# Mutating a minibinder against an OCEL domain-containing protein

The target is an OCEL domain-containing protein from *Amphimedon queenslandica*.

Target sequence: MLVSIEPKQANPSSQYYIDGLDPDQQPYIPIEGNQESYEVYMQYKSYVEQRFKILYEMGQLEQKRIELESELHGEELKSTKSTTSFHRYNSILQKIVN

Starting binder: MSKEEKRELKLLEEIIELIKEEKRKRKKLIKILWRMERPVDKSPGKSDDEHAKKYLKAIVKLIKKMKREMKRLDGLEERIERRKKRLKRVKR

Predicted starting complex, target first:
Amino acid sequence: MLVSIEPKQANPSSQYYIDGLDPDQQPYIPIEGNQESYEVYMQYKSYVEQRFKILYEMGQLEQKRIELESELHGEELKSTKSTTSFHRYNSILQKIVN
Amino acid sequence: MSKEEKRELKLLEEIIELIKEEKRKRKKLIKILWRMERPVDKSPGKSDDEHAKKYLKAIVKLIKKMKREMKRLDGLEERIERRKKRLKRVKR
């Protein structure tokens, strides 16, 4: 029986090398003639490439959370202090006009 | 506080809580990816074929887990979008 293909991690010259992973994080390349190994590799690559999207979107979510919490706190303050703020606003306007 | 203002505040709070949940689920996805990216065990005394089979089994299990969690994440994002649309209608 001829020896099977030795498992190899992708190297920078390979078509299977994944940008954004360190060399020691590279997956094993697909086994030639083995469709299952190719499909597993392609799914692995797809999820690794989505890692950067996931991290980017977490940063956007954090910014959105901060904006909404600021809006929430502002609405709570308006509810408790609307009358006082109205009078202070008018007083400030009078000082500016005069 | 008016009925519309109470509804607006409740929607805001719900969206904030759903965003916090989405962050937790995305962190879980990152942990799954980190486990997939770990080197497979290459202990002496096992053939290269045995190491490759163990690697394949582990990756297939993690891919299945990743698919389940991505589907759950999609559902959560739909819930957030529906509430954002309701919030826009309430503000008008």
């Amino acid at each position: 029986m001829l020896v099977s293909i030795e498992p190899k991690q992708a190297n920078p010259s390979s078509q299977y090398y994944i940008d954004g992973l360190d060399p020691d994080q590279q997956p094993y390349i697909p086994i030639e003639g083995n469709q299952e190994s190719y499909e597993v590799y392609m799914q692995y690559k797809s999820y690794v490439e989505q890692r950067f999207k996931i991290l980017y979107e977490m940063g956007q979510l954090e910014q959105k959370r901060i904006e909404l919490e600021s809006e929430l706190h502002g609405e709570e303050l308006k509810s408790t202090k609307s009358t006082t703020s109205f009078h202070r606003y008018n007083s400030i306007l009078q000082k500016i006009v005069n | 506080m008016s009925k519309e203002e109470k509804r607006e505040l409740k929607l805001l709070e719900e969206i904030i809580e759903l965003i916090k949940e989405e962050k937790r689920k995305r962190k879980k996805l990152i942990k799954i990816l980190w486990r997939m990216e770990r080197p497979v065990d290459k202990s002496p005394g096992k053939s290269d074929d045995e190491h490759a089979k163990k690697y394949l089994k582990a990756i297939v299990k993690l891919i299945k887990k990743m698919k389940r969690e991505m589907k759950r994440l999609d559902g959560l994002e739909e819930r957030i979008e529906r509430r954002k649309k309701r919030l826009k209608r309430v503000k008008r």

All structures here are predicted, and each verdict on binding is computed from them rather than measured.

## M36L and K67A

Relative to the starting design, M36L with K67A is predicted to strongly disfavor complex formation. Binder Met36 rests on target Tyr44, and binder Lys67 hydrogen-bonds to target Gln43. Leucine has less reach and alanine cannot make that bond, but the variant has no reliable docking arrangement, and either change could be responsible.

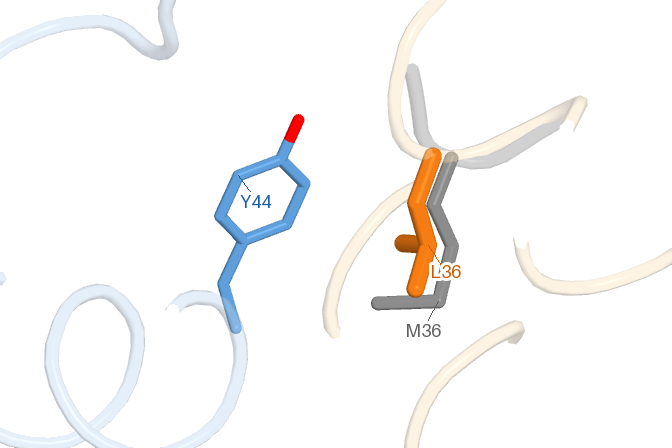
M36L overlaid on the earlier pose near target Tyr44, with the old side chain gray, the new one orange and the target's residue blue. Dashes in these pictures mark polar contacts in a single prediction; the description keeps to bonds found in a majority of the models.

## P39I

Upon P39I, the modelled complex forms far less readily. Pro39, in the loop between the binder's two helices, only grazes target Asp24, yet the variant cannot be placed with confidence. Proline's rigid backbone may help shape the loop.

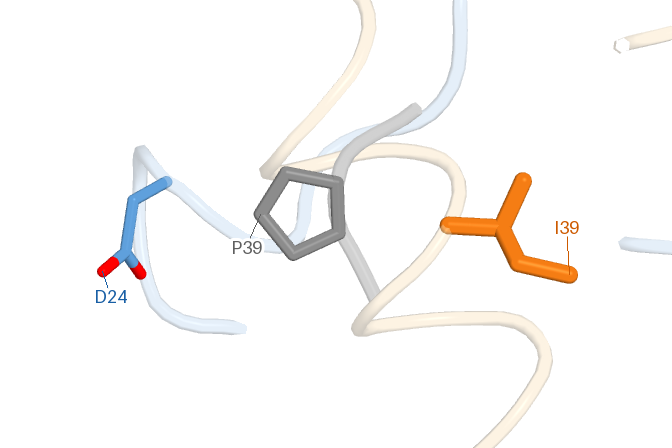
P39I overlaid on the earlier pose, beside target Asp24.

## Y55N

With Y55N engineered in, the target is expected to find the binder a much looser partner. Binder Tyr55 lies against target Tyr28, and the variant finds no convincing pose. A small polar amide probably cannot replace that aromatic surface.

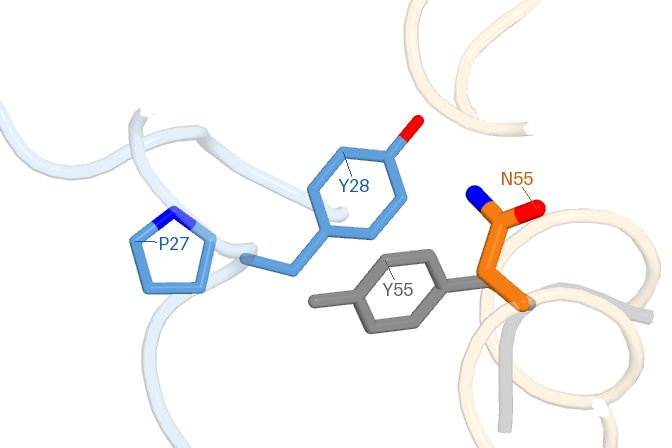
Y55N overlaid on the earlier pose, with target Pro27 and Tyr28.

## R26K and K42E

Following R26K and K42E, predicted binding is severely impaired. Binder Arg26 lies across target Ile54, Glu57 and Met58, forming a salt bridge with the glutamate, while binder Lys42 just brushes target Gln9. With no trustworthy pose, we cannot separate the loss of the guanidinium group from the charge reversal in the loop.

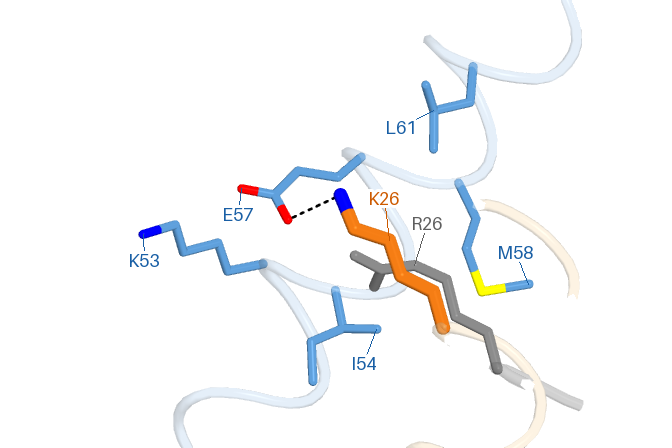
R26K with target Ile54, Glu57 and Met58.

## L29F and I30L

Against the working design, still the starting sequence, L29F with I30L appears to greatly hinder complex formation in the model. Both original residues touch target Ile54, and binder Ile30 also reaches target Leu55. The replacements are hydrophobic too, yet docking becomes uncertain, suggesting that shape matters here.

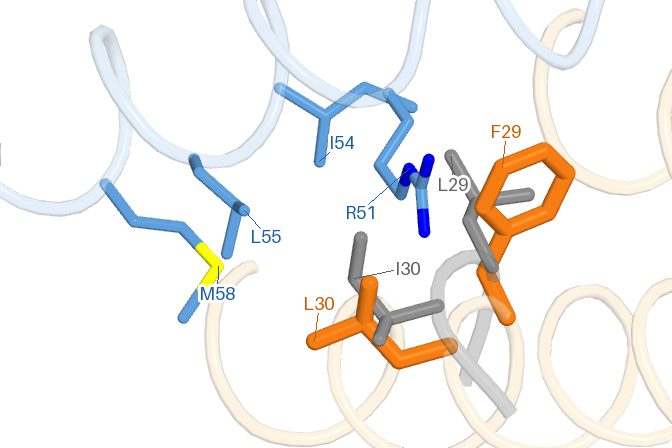
L29F and I30L overlaid on the earlier pose, near target Ile54 and Leu55.

## K20E and K67Y

With K20E and K67Y, the complex is predicted to form much less readily. Binder Lys20 leans on target Arg65 and pairs with target Glu69, which a glutamate would likely repel. Binder Lys67, the partner of target Gln43, is also replaced, and no dependable pose emerges to distinguish the effects.

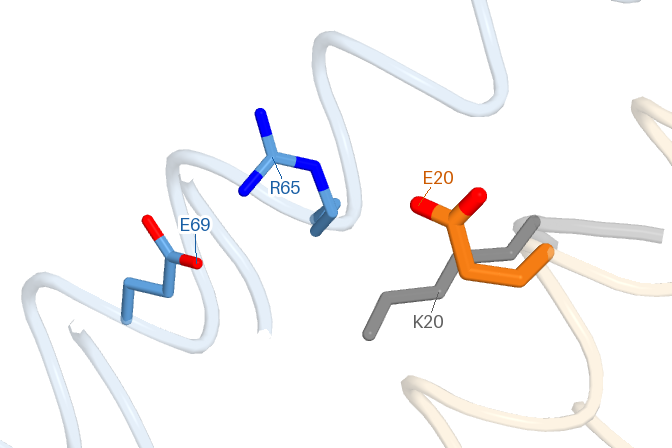
K20E with target Arg65 and Glu69.

## L9I

If L9I is introduced, the target is predicted to gain a tighter partner. Binder Leu9 contacts target Glu75, whereas Ile9 also reaches target Leu72. Branching closer to the backbone seems to suit this patch, and the variant becomes the working design.

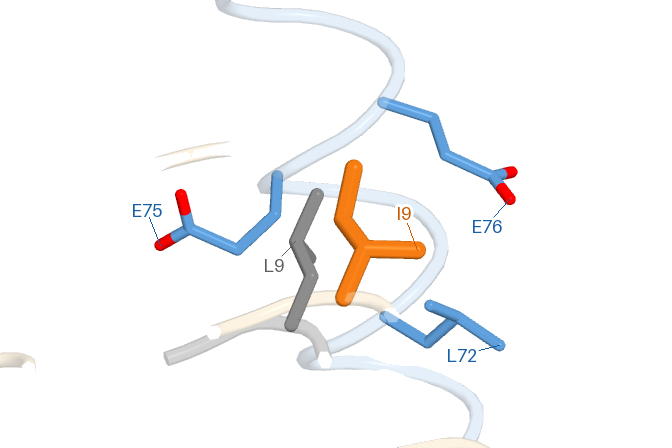
L9I with target Leu72, Glu75 and Glu76.

## E8D, L12V, L29I and K67R

After E8D, L12V, L29I and K67R, the complex shows weaker computed binding. Binder position 8 moves from target Glu75 to Tyr89, and position 12 leaves target Glu71 and Leu72 for Ile92 and Ile96. Binder Ile29 scarcely reaches target Ile54, and binder Arg67 lacks the bond to target Gln43. Binder Ile15, Ile16 and Ile19 also lose contacts, suggesting that the first helix is less well seated.

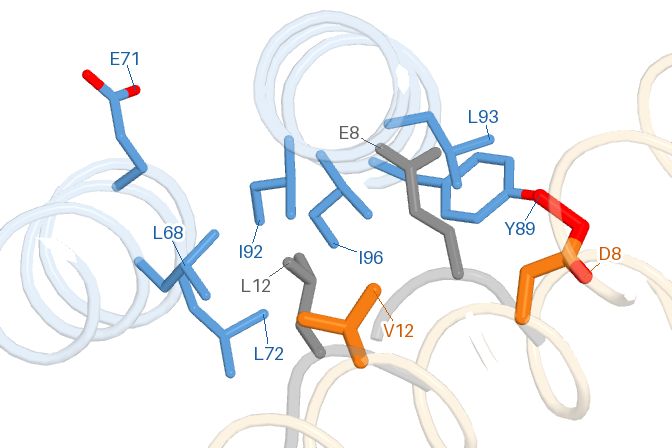
L12V and E8D with target Glu71, Leu72, Tyr89, Ile92 and Ile96.

## W34L and A52Y

Relative to the working design, W34L with A52Y is predicted to favor complex formation. Binder Tyr52 keeps alanine's contacts with target Pro7 and Tyr28 and adds target Ile31, while binder position 34 makes no consistent contact before or after. The ring plausibly fills spare room, though it is not tested alone. Both mutations are carried forward.

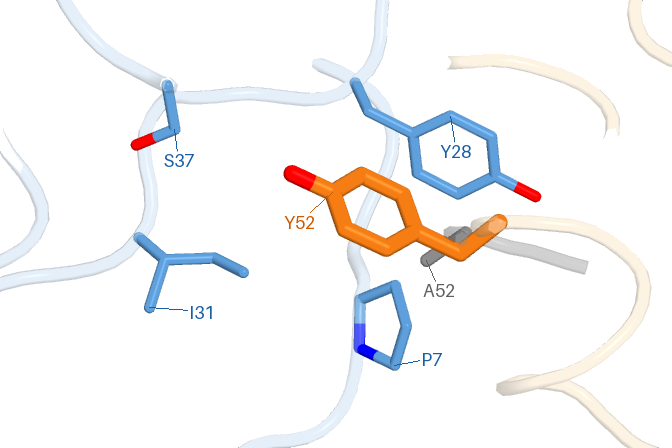
A52Y with target Pro7, Tyr28 and Ile31.

## M1S

Upon M1S, the modelled complex forms about as readily as before. Binder Met1 sits at the fringe by target Ser79, and serine makes no lasting contact, so little seems to be at stake. Methionine stays.

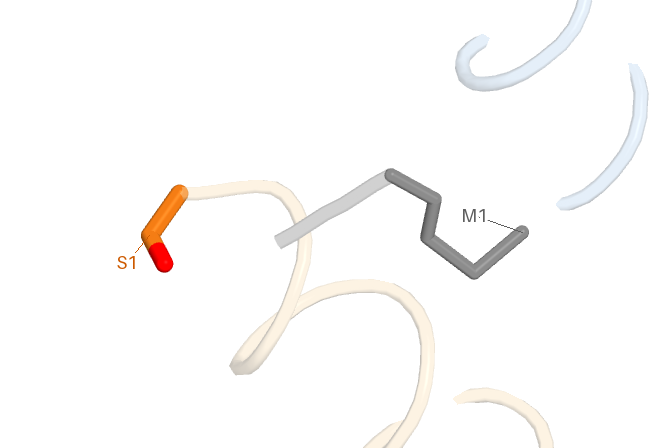
M1S with the old binder overlaid on the new pose and no target residue close enough to draw.

## K23Y, L29M, V40A and S43F

Building in K23Y, L29M, V40A and S43F is expected to give the target a tighter partner. Binder Lys23 pairs with target Glu62 but sits near the like charge of target Arg65; tyrosine gives up both, keeps target Leu61 and adds Met58. Binder Met29 still touches target Ile54. In the binder's loop, Ala40 retains target Tyr28 but releases Gln9 and Asp24, and binder Phe43, like the serine, has no regular partner.

Elsewhere, binder Asp49 gains a hydrogen bond to the backbone of target Ile5, and binder His51 gains one to target Tyr28. These and the tyrosine's packing may outweigh the lost loop contacts. All four mutations join the working design.

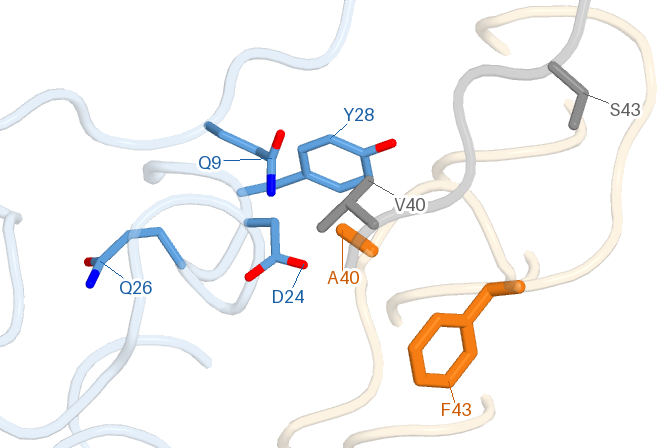
V40A and S43F with target Gln9, Asp24 and Tyr28.

## R38K and G45A

Following R38K and G45A, predicted binding is impaired. Neither loop position has a steady contact beforehand, and binder Ala45 only skims target Glu6. Yet binder Asp49 and His51 lose their hydrogen bonds to the target, pointing to an indirect effect, perhaps through loop geometry.

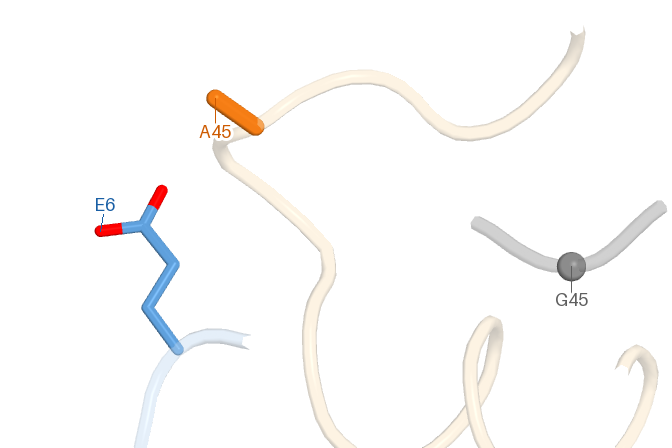
G45A near target Glu6, with the old binder overlaid on the new pose.

## E22D, L33D, D49M and M70Q

Compared with the working design, E22D, L33D, D49M and M70Q together disfavor the modelled complex. Binder Leu33 nestles among target Tyr47, Val48 and Arg51; aspartate lets go of them, and the pose shifts. Binder Asp22 keeps target Leu61, binder Met49 swaps the hydrogen bond to target Ile5 for packing, and binder Gln70 leaves target Tyr47 to bond with Gln50. A charge in the largely hydrophobic site at position 33 is the likeliest cause, though unproven.

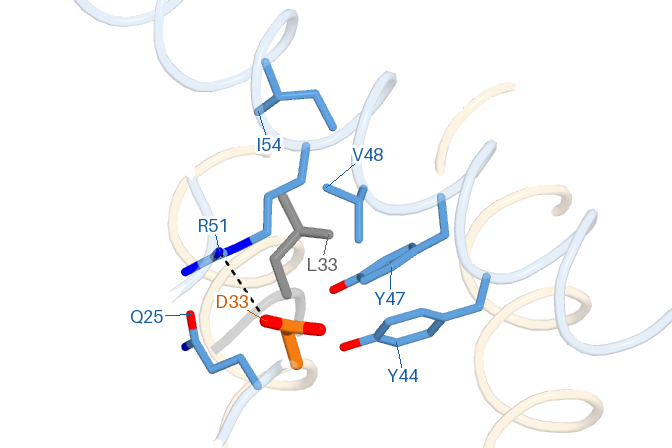
L33D with target Tyr47, Val48 and Arg51.

## K27E, E37Y, D49N and K67D

With K27E, E37Y, D49N and K67D, the complex is predicted to form less readily. Binder Glu27 still meets target Met58. Binder Tyr37 touches target Leu21 and Gln25 but forfeits glutamate's salt bridge to target Arg51 and its contact with Val48. Binder Asn49 loses target Ile5, and binder Asp67 bonds to target Tyr47 instead of Gln43. The lost polar pairings may share the blame.

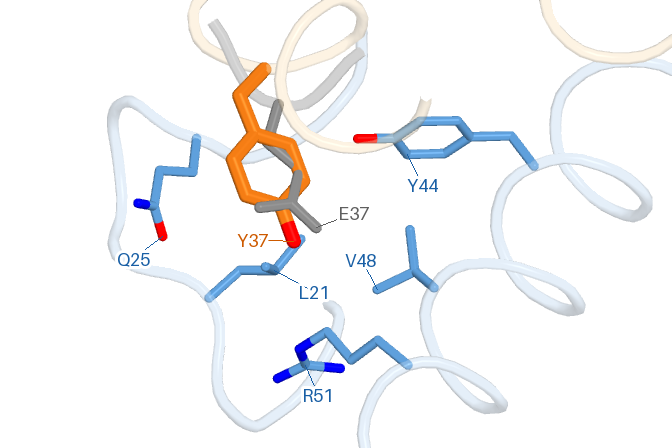
E37Y with target Leu21, Gln25, Val48 and Arg51.

## R26K, D41M, D48G and I63L

If R26K, D41M, D48G and I63L are introduced, the target is expected to find the binder a looser partner. Binder Lys26 keeps arginine's packing and pairs with target Glu57, and binder Leu63 adds target Val40 to Gln43 and Tyr47, so both look locally tolerated. Binder Met41 loses a glancing contact with target Tyr28, binder Gly48 gives up most of the packing against target Glu6 and Pro7, and binder Asp49 loses its bond to target Ile5. The trouble may lie around the loop.

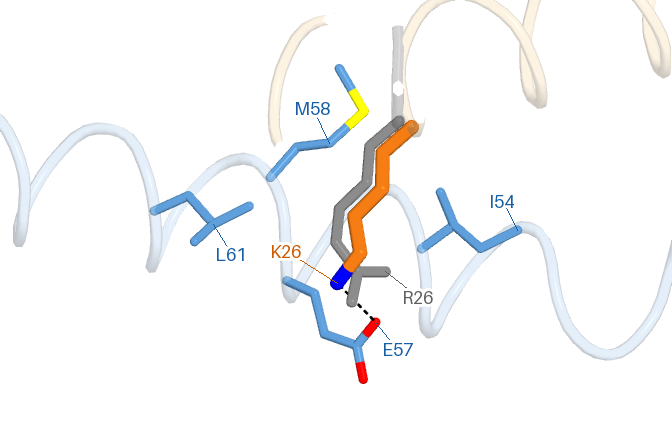
R26K with target Ile54, Glu57, Met58 and Leu61.

## E5T and E13R

After E5T and E13R, computed binding is essentially unchanged. Binder position 5 has no steady partner either way. Binder Arg13 keeps target Leu72 and turns a like-charge approach to target Glu76 into a salt bridge, which may be worth little where water can compete. Neither mutation is kept.

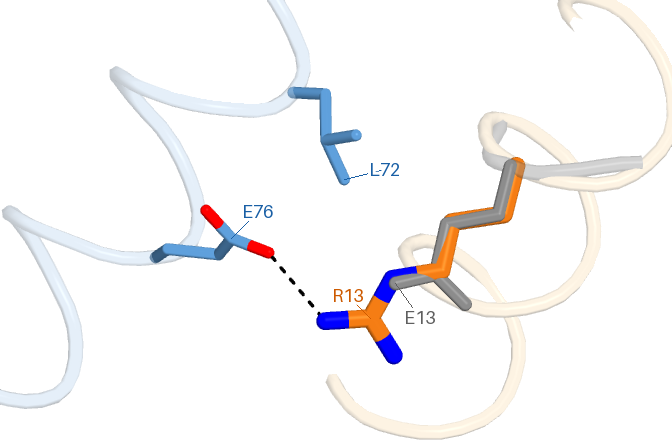
E13R with target Leu72 and Glu76.

## D41M

Relative to the working design, D41M alone is predicted to disfavor complex formation. Aspartate grazes target Tyr28 and methionine grazes target Asp24, which explains little. Further away, binder Lys20 loses its salt bridge to target Glu69, binder Glu37 leaves target Val48, and binder Asp49 loses its bond to target Ile5. Aspartate may support a loop shape that positions both helices.

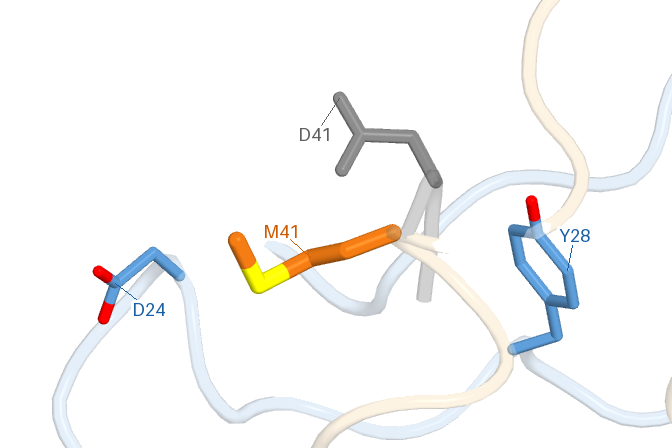
D41M with target Asp24 and Tyr28.

## I19V, K20E, H51S and I63T

Upon I19V, K20E, H51S and I63T, the modelled complex forms far less readily. Binder Val19 keeps target Arg65 but no longer reaches Leu61 or Lys64, binder Ser51 loses target Tyr28, and binder Thr63 loses target Tyr47. Binder Glu20 faces target Glu69 with a like charge where there was a salt bridge. Both variants containing K20E fare very poorly, consistent with repulsion, although neither isolates it.

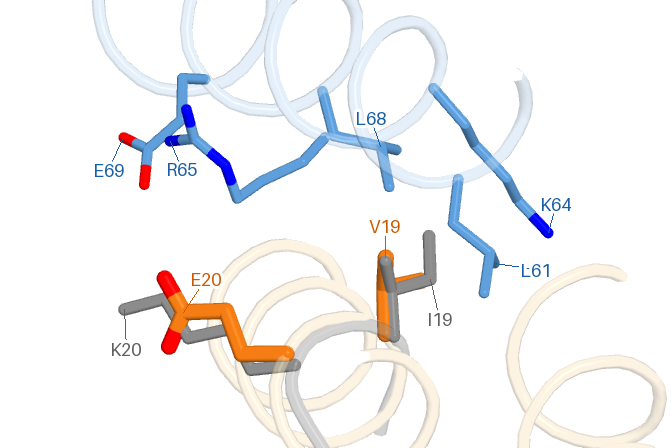
I19V and K20E with target Leu61, Lys64, Arg65 and Glu69.

## The final design and what the target wants

The best design carries L9I, K23Y, L29M, W34L, V40A, S43F and A52Y. It has a confidently modelled interface and is predicted to bind far better than the start.

Final binder: MSKEEKREIKLLEEIIELIKEEYRKRKKMIKILLRMERPADKFPGKSDDEHYKKYLKAIVKLIKKMKREMKRLDGLEERIERRKKRLKRVKR

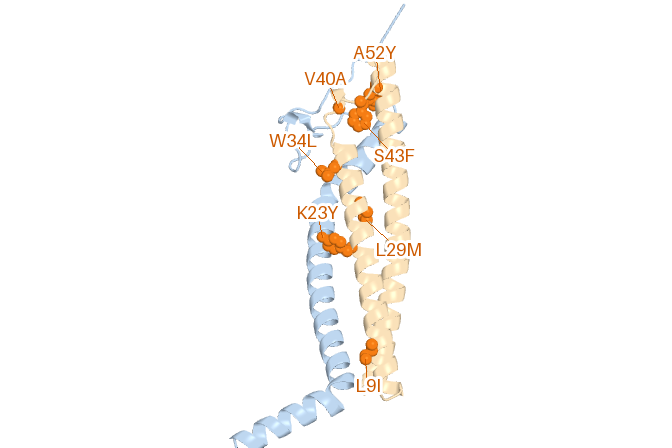
The final complex, with the target pale blue, the binder pale orange and side chains that differ from the start as orange spheres.

The predictions favor a long hydrophobic stripe on the binder's first helix. Ile9, Leu12, Ile15 and Ile16 cover target Leu68 and Leu72. Binder Ile19 and Tyr23 cover target Leu61 and Met58, and binder Met29, Ile30 and Leu33 continue over target Ile54, Leu55 and Tyr47. Complementary charges flank this stripe, with binder Lys20 opposite target Glu69 and binder Glu37 opposite target Arg51.

On the binder's second helix, they favor aromatic side chains at 51, 52 and 55 around target Tyr28, followed by hydrophobic ones at 56, 59, 60, 63, 66 and 70 along target Val40, Tyr44 and Tyr47. Binder Asp49 and Lys67 supply hydrogen bonds to target Ile5 and Gln43, respectively.

They disfavor variants that shrink these packing residues, make them polar or break the flanking charge pairs, although most of that evidence comes from combined mutations. Single mutations argue directly for keeping binder Tyr55, along with Pro39 and Asp41, two loop residues that seem to matter despite hardly touching the target.